# A minibinder for a Streptomyces ricin B lectin domain-containing protein

Target sequence: MRIRTAALATAAAATLGTVLTAAPAQAAPRYNISINIADAFCLDIPNSNPYNGQVVQQWTCNDSNAQKWNVLDSGSHYFKVQSAAWPQFCLNNWSGGGAQGDYIKLYNCDSVDSNFNTVGADFGNYWQFQPMKASANCVNMYGGQTPGAVMRLFPCSDTGPNSRFRLYPIW

Starting binder, 78 residues: MEKIKKELLKDMKGFSTVDRIAGYAYLRDALEKNSPEKLKEKFANLTPEEIKAYFRKKFPDNPELAEYLAKIFFKLFA

Predicted structure:
Amino acid sequence: MRIRTAALATAAAATLGTVLTAAPAQAAPRYNISINIADAFCLDIPNSNPYNGQVVQQWTCNDSNAQKWNVLDSGSHYFKVQSAAWPQFCLNNWSGGGAQGDYIKLYNCDSVDSNFNTVGADFGNYWQFQPMKASANCVNMYGGQTPGAVMRLFPCSDTGPNSRFRLYPIW
Amino acid sequence: MEKIKKELLKDMKGFSTVDRIAGYAYLRDALEKNSPEKLKEKFANLTPEEIKAYFRKKFPDNPELAEYLAKIFFKLFA
Repeated sequence: MRIRTAALATAAAATLGTVLTAAPAQAAPRYNISINIADAFCLDIPNSNPYNGQVVQQWTCNDSNAQKWNVLDSGSHYFKVQSAAWPQFCLNNWSGGGAQGDYIKLYNCDSVDSNFNTVGADFGNYWQFQPMKASANCVNMYGGQTPGAVMRLFPCSDTGPNSRFRLYPIW
Repeated sequence: MEKIKKELLKDMKGFSTVDRIAGYAYLRDALEKNSPEKLKEKFANLTPEEIKAYFRKKFPDNPELAEYLAKIFFKLFA
């Protein structure tokens, strides 16, 4: 009884259940996300300590789990930026609004406020990230190119280095 | 580089934003780490199907993106 079911399912699953990559060490969507085109700083979870409401900072690029991100399709041109090491957490538009100065913090990936789109992009060189509910403000590293600067919202019309993100695949 | 980026942009308008991000990130990473001659050497004598298999291993969860990149790399480097 279970032997027949297991054998049939195993046979079919073995051909398709190897599922393209039964041992796929690294799916392509993991990234370091560098601010500016110079890759000196990476998006980072402070002290590798994720929690709901934790700010997101830039920090010297390193190999830590705090700097590893997935980019997930969320439909209708939106995507989520998820911690790869702590996948319950995503970048989130914390206030649920779109005002200049609002913080980006970690929160539940299921939240509508964890949805972003891109604006003002030079595909492959840099991207700007706009929260779903922000009509004119994009993610910006407040305080410039310094370690410990945090993610907040600033006008998308400012295409300077503090609002430019490059994604570097981790293979 | 610029020609390759233009080809990607032209052909990717039906892809999701996430797939465009992934495709451009892979392409830039490959071109920054390899000369065109090294890429041609890597893909020389491979069939379109073999190149497709290579990209399916890279993008196991996105067969459409894998097939698209395989087509571009075959055109440019095979």

The binder docks mainly through helix 2, which lies across the target's strand residues V71, F79, W127 and L167. On the target, a polar rim including G124, N125 and R166 borders this hydrophobic surface, and W171 sits in a nearby loop.

All structures and binding effects described here are computational predictions rather than measurements. Each step makes one or more swaps in the parent, the best design so far.

## Step 1: Y24L and R28Q

The binder bearing Y24L and R28Q is predicted to underperform the parent. Both sit in helix 2. Leucine keeps tyrosine's contacts with target F123 and W127 but loses G124, while glutamine gives up arginine's hydrogen bonds to the backbone of target G124 and L167. The pose shifts, and either swap could be responsible. Both are dropped.

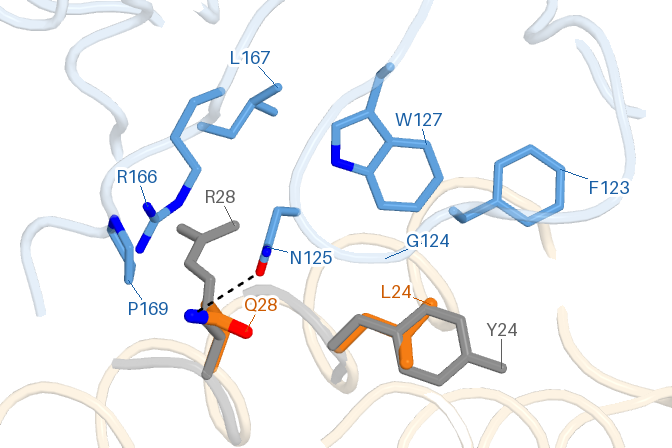
Y24L and R28Q near target G124, W127 and L167, with old side chains gray, new ones orange and target residues blue. Here and below, any dashes link polar atoms that lie close in one sampled model; the text follows the consensus of the predictions, so the two can differ.

## Step 2: I21Q

Introduced into helix 2, I21Q greatly impairs predicted binding and is dropped. Isoleucine nestles against target F79, W127 and L167, whereas the variant cannot be placed reliably. This hydrophobic patch probably offers a polar amide little in return for shedding its water.

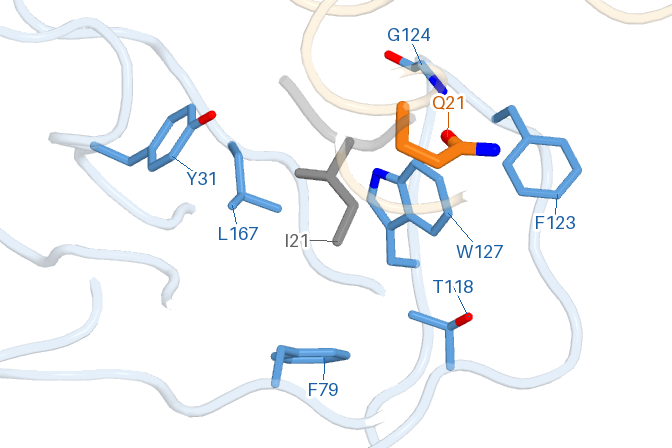
I21Q laid onto the parent's pose, near target F79, W127 and L167.

## Step 3: A22W

With A22W, the modelled complex is weaker. The helix 2 alanine only grazes target Y31, while tryptophan rests against Y31 and P29. The added contact does not help, perhaps because the rigid ring fits awkwardly. The parent stays.

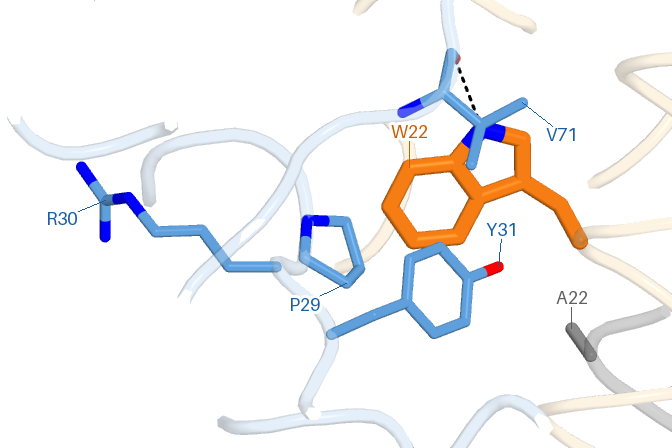
A22W beside target P29 and Y31.

## Step 4: A22K

A22K improves predicted binding over the parent. Lysine lies along target Y31 and V71 and hydrogen-bonds to the V71 backbone. Its flexible stem and terminal amine seem to suit a spot offering both nonpolar surface and a backbone acceptor. Binder Y24 also gains a hydrogen bond to the target's G124 backbone. This variant becomes the parent.

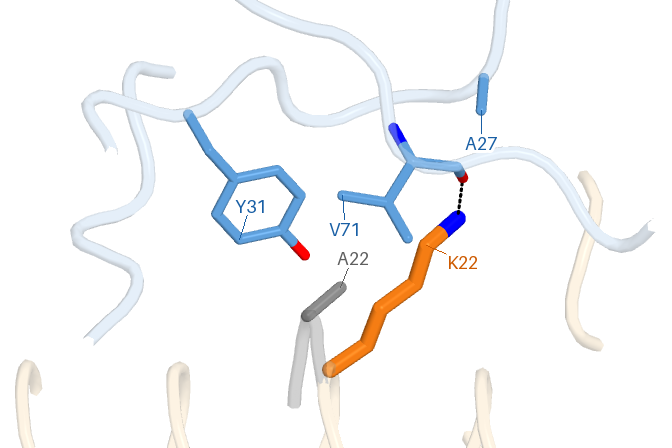
A22K beside target Y31 and V71.

## Step 5: K5L and D29T

The predicted effect of K5L with D29T is favorable, and both are kept. In helix 1, neither residue at position 5 holds a steady target contact at this stage. In helix 2, threonine touches target P169 as aspartate did, and may suit that nonpolar ring better. The pose shifts, binder Y24 and R28 gain hydrogen bonds to target N125, and binder K57 reaches target Q26. Neither swap can be credited alone.

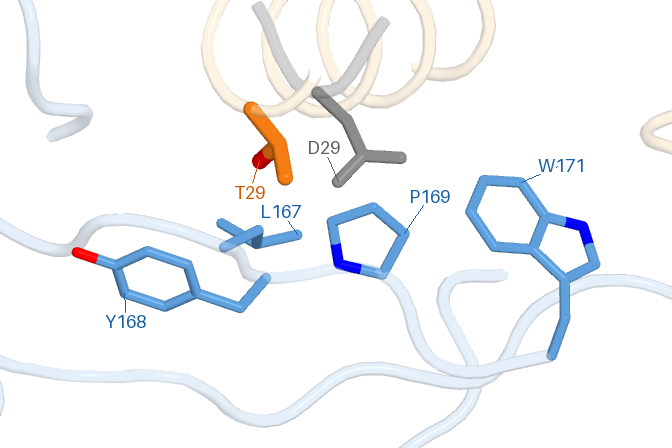
D29T near target Y168 and P169.

## Step 6: S16G and K58L

A binder carrying S16G and K58L is expected to fall short of the parent, so both are dropped. Glycine loses the loop serine's faint contact with target D73. In helix 4, leucine still touches target W171, but the hydrogen bond from the binder backbone disappears. The pose moves and binder R28 loses its bond to target N125, leaving several possible causes.

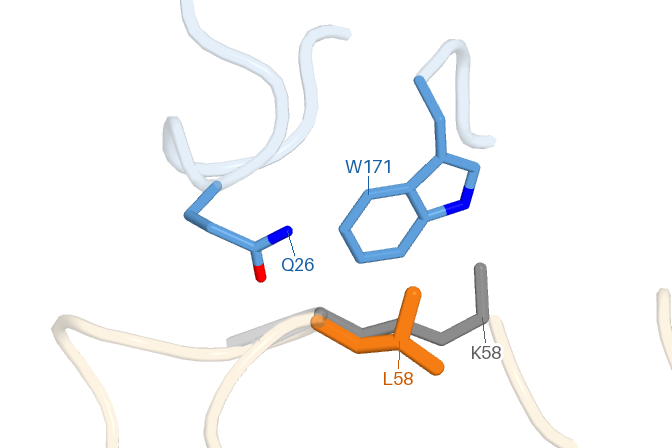
K58L near target Q26 and W171.

## Step 7: Y24F and E32L

Together, Y24F and E32L have little effect on predicted binding, and the parent stays. Phenylalanine preserves the contacts with target G124, N125 and W127 without tyrosine's hydrogen bonds. Leucine, further along helix 2, loses a marginal contact with target R166. The tyrosine hydroxyl looks dispensable, although a new hydrogen bond from binder R28 to target Y168 may compensate.

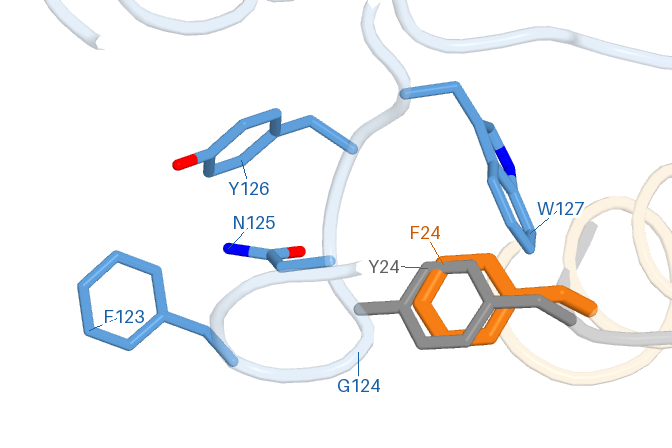
Y24F near target G124, N125 and W127.

## Step 8: I72F

When I72F is introduced, the computed complex is much weaker, and the swap is dropped. Neither side chain at this helix 5 position makes steady contact with the target. Binder Y24 loses a hydrogen bond to target N125, but that hardly explains so large a loss. The ring may disturb the binder's own packing.

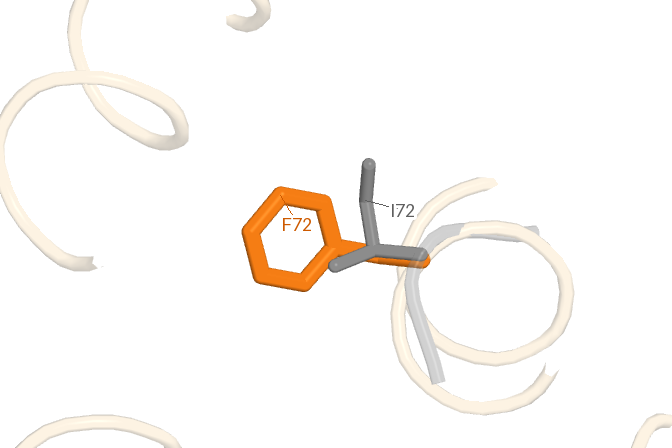
I72F, with no target residue close enough to be drawn.

## Step 9: K10R, I21W and K57H

With K10R, I21W and K57H, predicted binding deteriorates sharply, and the parent stays. Position 10, in helix 1, remains off the interface, and histidine in helix 4 merely brushes target Q26 and A27. Tryptophan keeps isoleucine's partners and adds target V71 and F129, but binder T17 loses its hold on target H77 and F79. Crowding at position 21 is plausible, though untested alone.

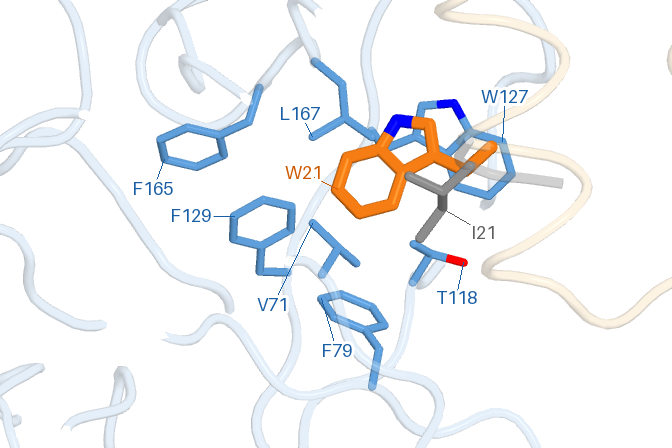
I21W among target V71, F79, W127, F129 and L167.

## Step 10: K57E

The predicted effect of K57E is about neutral, and it is not kept. Lysine leans on target Q26, which glutamate only skims. That contact appears to contribute little.

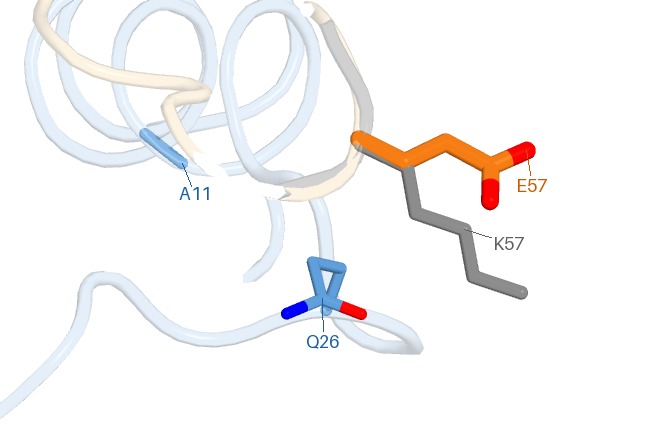
K57E near target Q26.

## Step 11: K10E

The binder bearing K10E is predicted to perform like the parent, which stays. Neither residue engages the target steadily, consistent with a position indifferent to charge reversal.

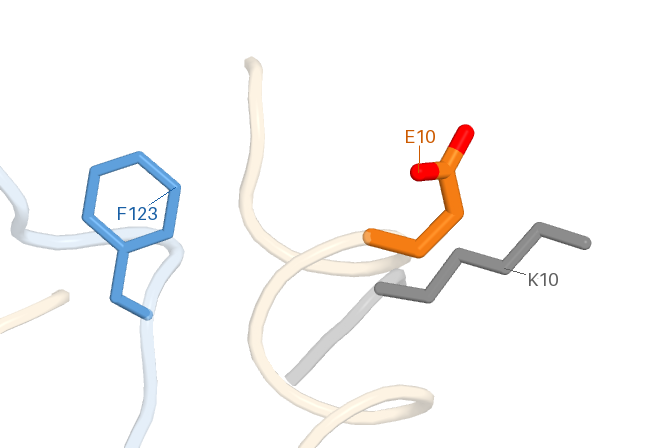
K10E with target F123.

## Step 12: V18A and Y24R

In combination, V18A and Y24R severely impair predicted binding and are dropped. Valine in helix 2 covers target V71, D73 and F79, whereas alanine reaches only D73. Arginine touches target F123 and W127 but lacks tyrosine's hydrogen bonds to G124 and N125. The pose shifts. Lost hydrophobic packing may matter, but the swaps cannot be separated.

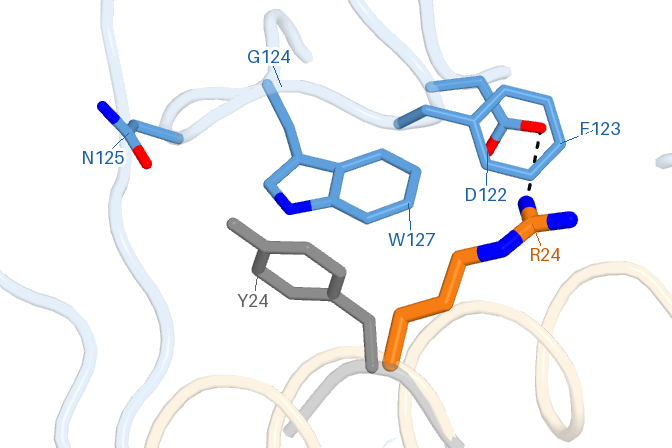
Y24R near target F123, G124, N125 and W127.

## Step 13: I21G, Y24E and R28Y

With I21G, Y24E and R28Y, the modelled complex is far weaker, and the parent stays. Glycine all but vacates the hydrophobic patch and may also destabilize helix 2. Glutamate bonds to the target's G124 backbone but leaves W127, while the new tyrosine loses arginine's hydrogen bond to target N125. The binder shifts, and any of these changes could contribute.

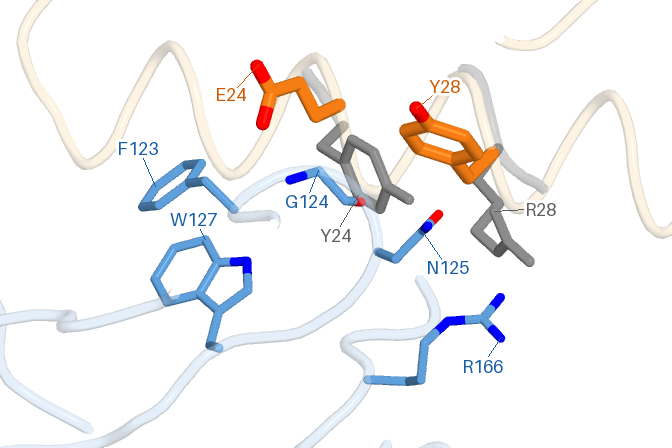
Y24E and R28Y near target G124, N125, W127 and R166.

## Step 14: Y24Q, Y54E and K57H

Y24Q, Y54E and K57H together raise predicted binding above the parent's, and all carry forward. Glutamine gives up target N125 but retains a hydrogen bond to the G124 backbone and adds one to W127, as suits an amide that can both donate and accept. Histidine now bonds to the backbone of target P24 and rests against A25 and Q26. Position 54, in helix 4, has no steady target contact before or after. In the shifted pose, binder E32 also bonds to target Y168. The credit belongs to the combination.

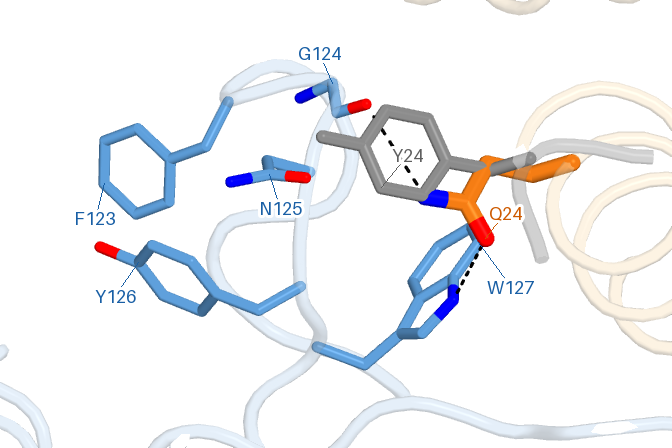
Y24Q near target G124, N125 and W127.

## Step 15: I21L and P60L

The predicted effect of I21L with P60L is detrimental, so both are dropped. Leucine at 21 keeps target F79, T118 and W127 but loses L167, hinting that branching matters. Leucine at 60 trades the loop proline's contact with target A28 for glancing ones nearby. The pose shifts, and either swap may be the cause.

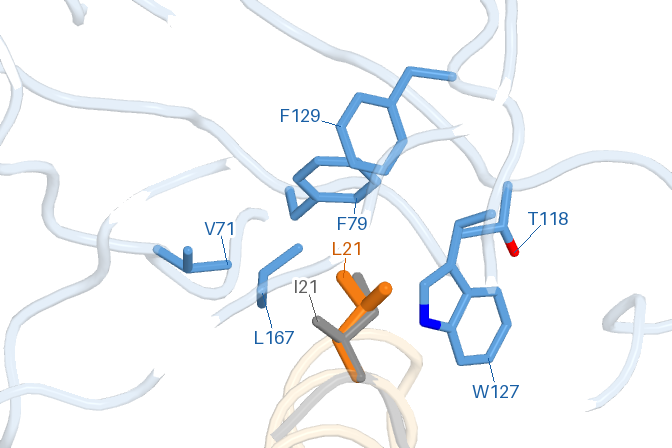
I21L near target F79, T118, W127 and L167.

## Step 16: K22E

The binder bearing K22E is predicted to do far worse than the parent, which stays. Glutamate hydrogen-bonds to target Y31 but abandons V71. A carboxylate cannot donate to a backbone carbonyl, supporting the inference that lysine's reach and amine matter here.

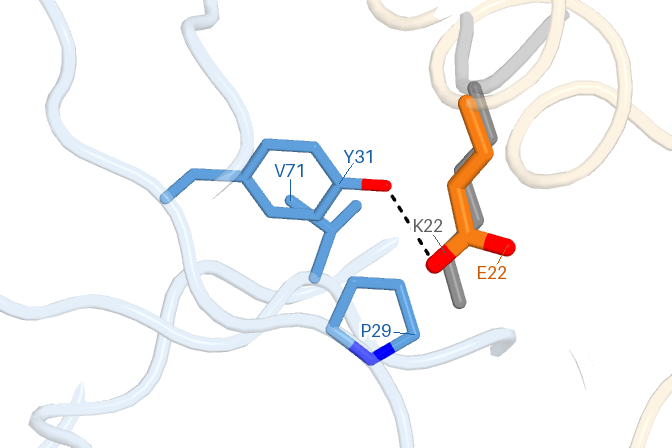
K22E near target Y31 and V71.

## Step 17: R20K, Q24R and F43Y

Introducing R20K, Q24R and F43Y greatly impairs predicted binding, and they are dropped. Lysine in helix 2 loses a faint contact with target W127, and position 43, in helix 3, stays off the interface. Arginine at 24 keeps the bond to target G124 and gains a salt bridge with D122, but loses the hydrogen bond to W127 as the pose shifts. The contacts do not clearly explain the size of the loss.

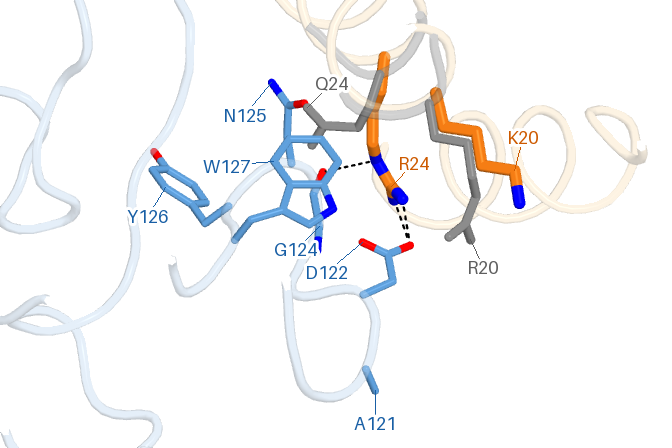
Q24R and R20K near target D122, G124 and W127.

## The final design

The best design comes from step 14 and carries K5L, A22K, Y24Q, D29T, Y54E and K57H. It is predicted to bind far better than the starting binder, with a confidently modelled interface.

Final sequence: MEKILKELLKDMKGFSTVDRIKGQAYLRTALEKNSPEKLKEKFANLTPEEIKAEFRHKFPDNPELAEYLAKIFFKLFA

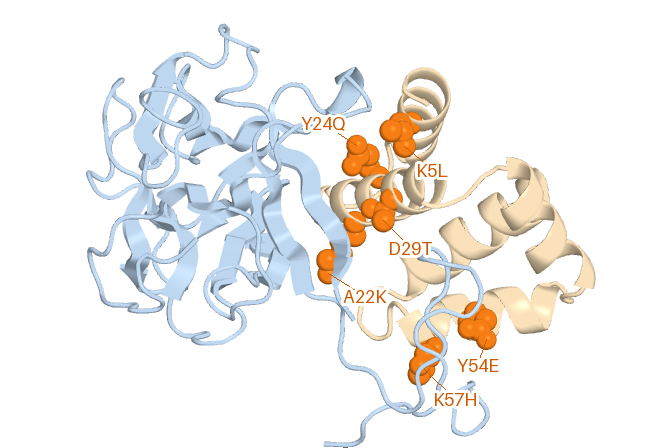
The final complex, with the target pale blue, the binder pale orange and side chains that differ from the start as orange spheres.

## What this target wants

The predictions favor a helix anchored by binder I21 against target F79, T118, W127 and L167, with V18 covering V71 and F79. Position 22 favors a long hydrogen-bond donor such as lysine, reaching the target's V71 backbone. These single-swap results at 21 and 22 give the clearest guidance.

Grouped swaps suggest glutamine or an aromatic ring at binder position 24, beside target G124 and W127. They also support keeping R28, which bonds to target L167 and Y168, and T29 against target P169. Binder H57, K58, F59 and P60 extend the interface over target P24, Q26, A28 and W171.

The predictions disfavor glutamine at 21, tryptophan or glutamate at 22, and phenylalanine at 72, even though that position lies off the interface. With less certainty, they also argue against changing the size or branching of I21, shrinking V18, or placing a charged side chain at 24.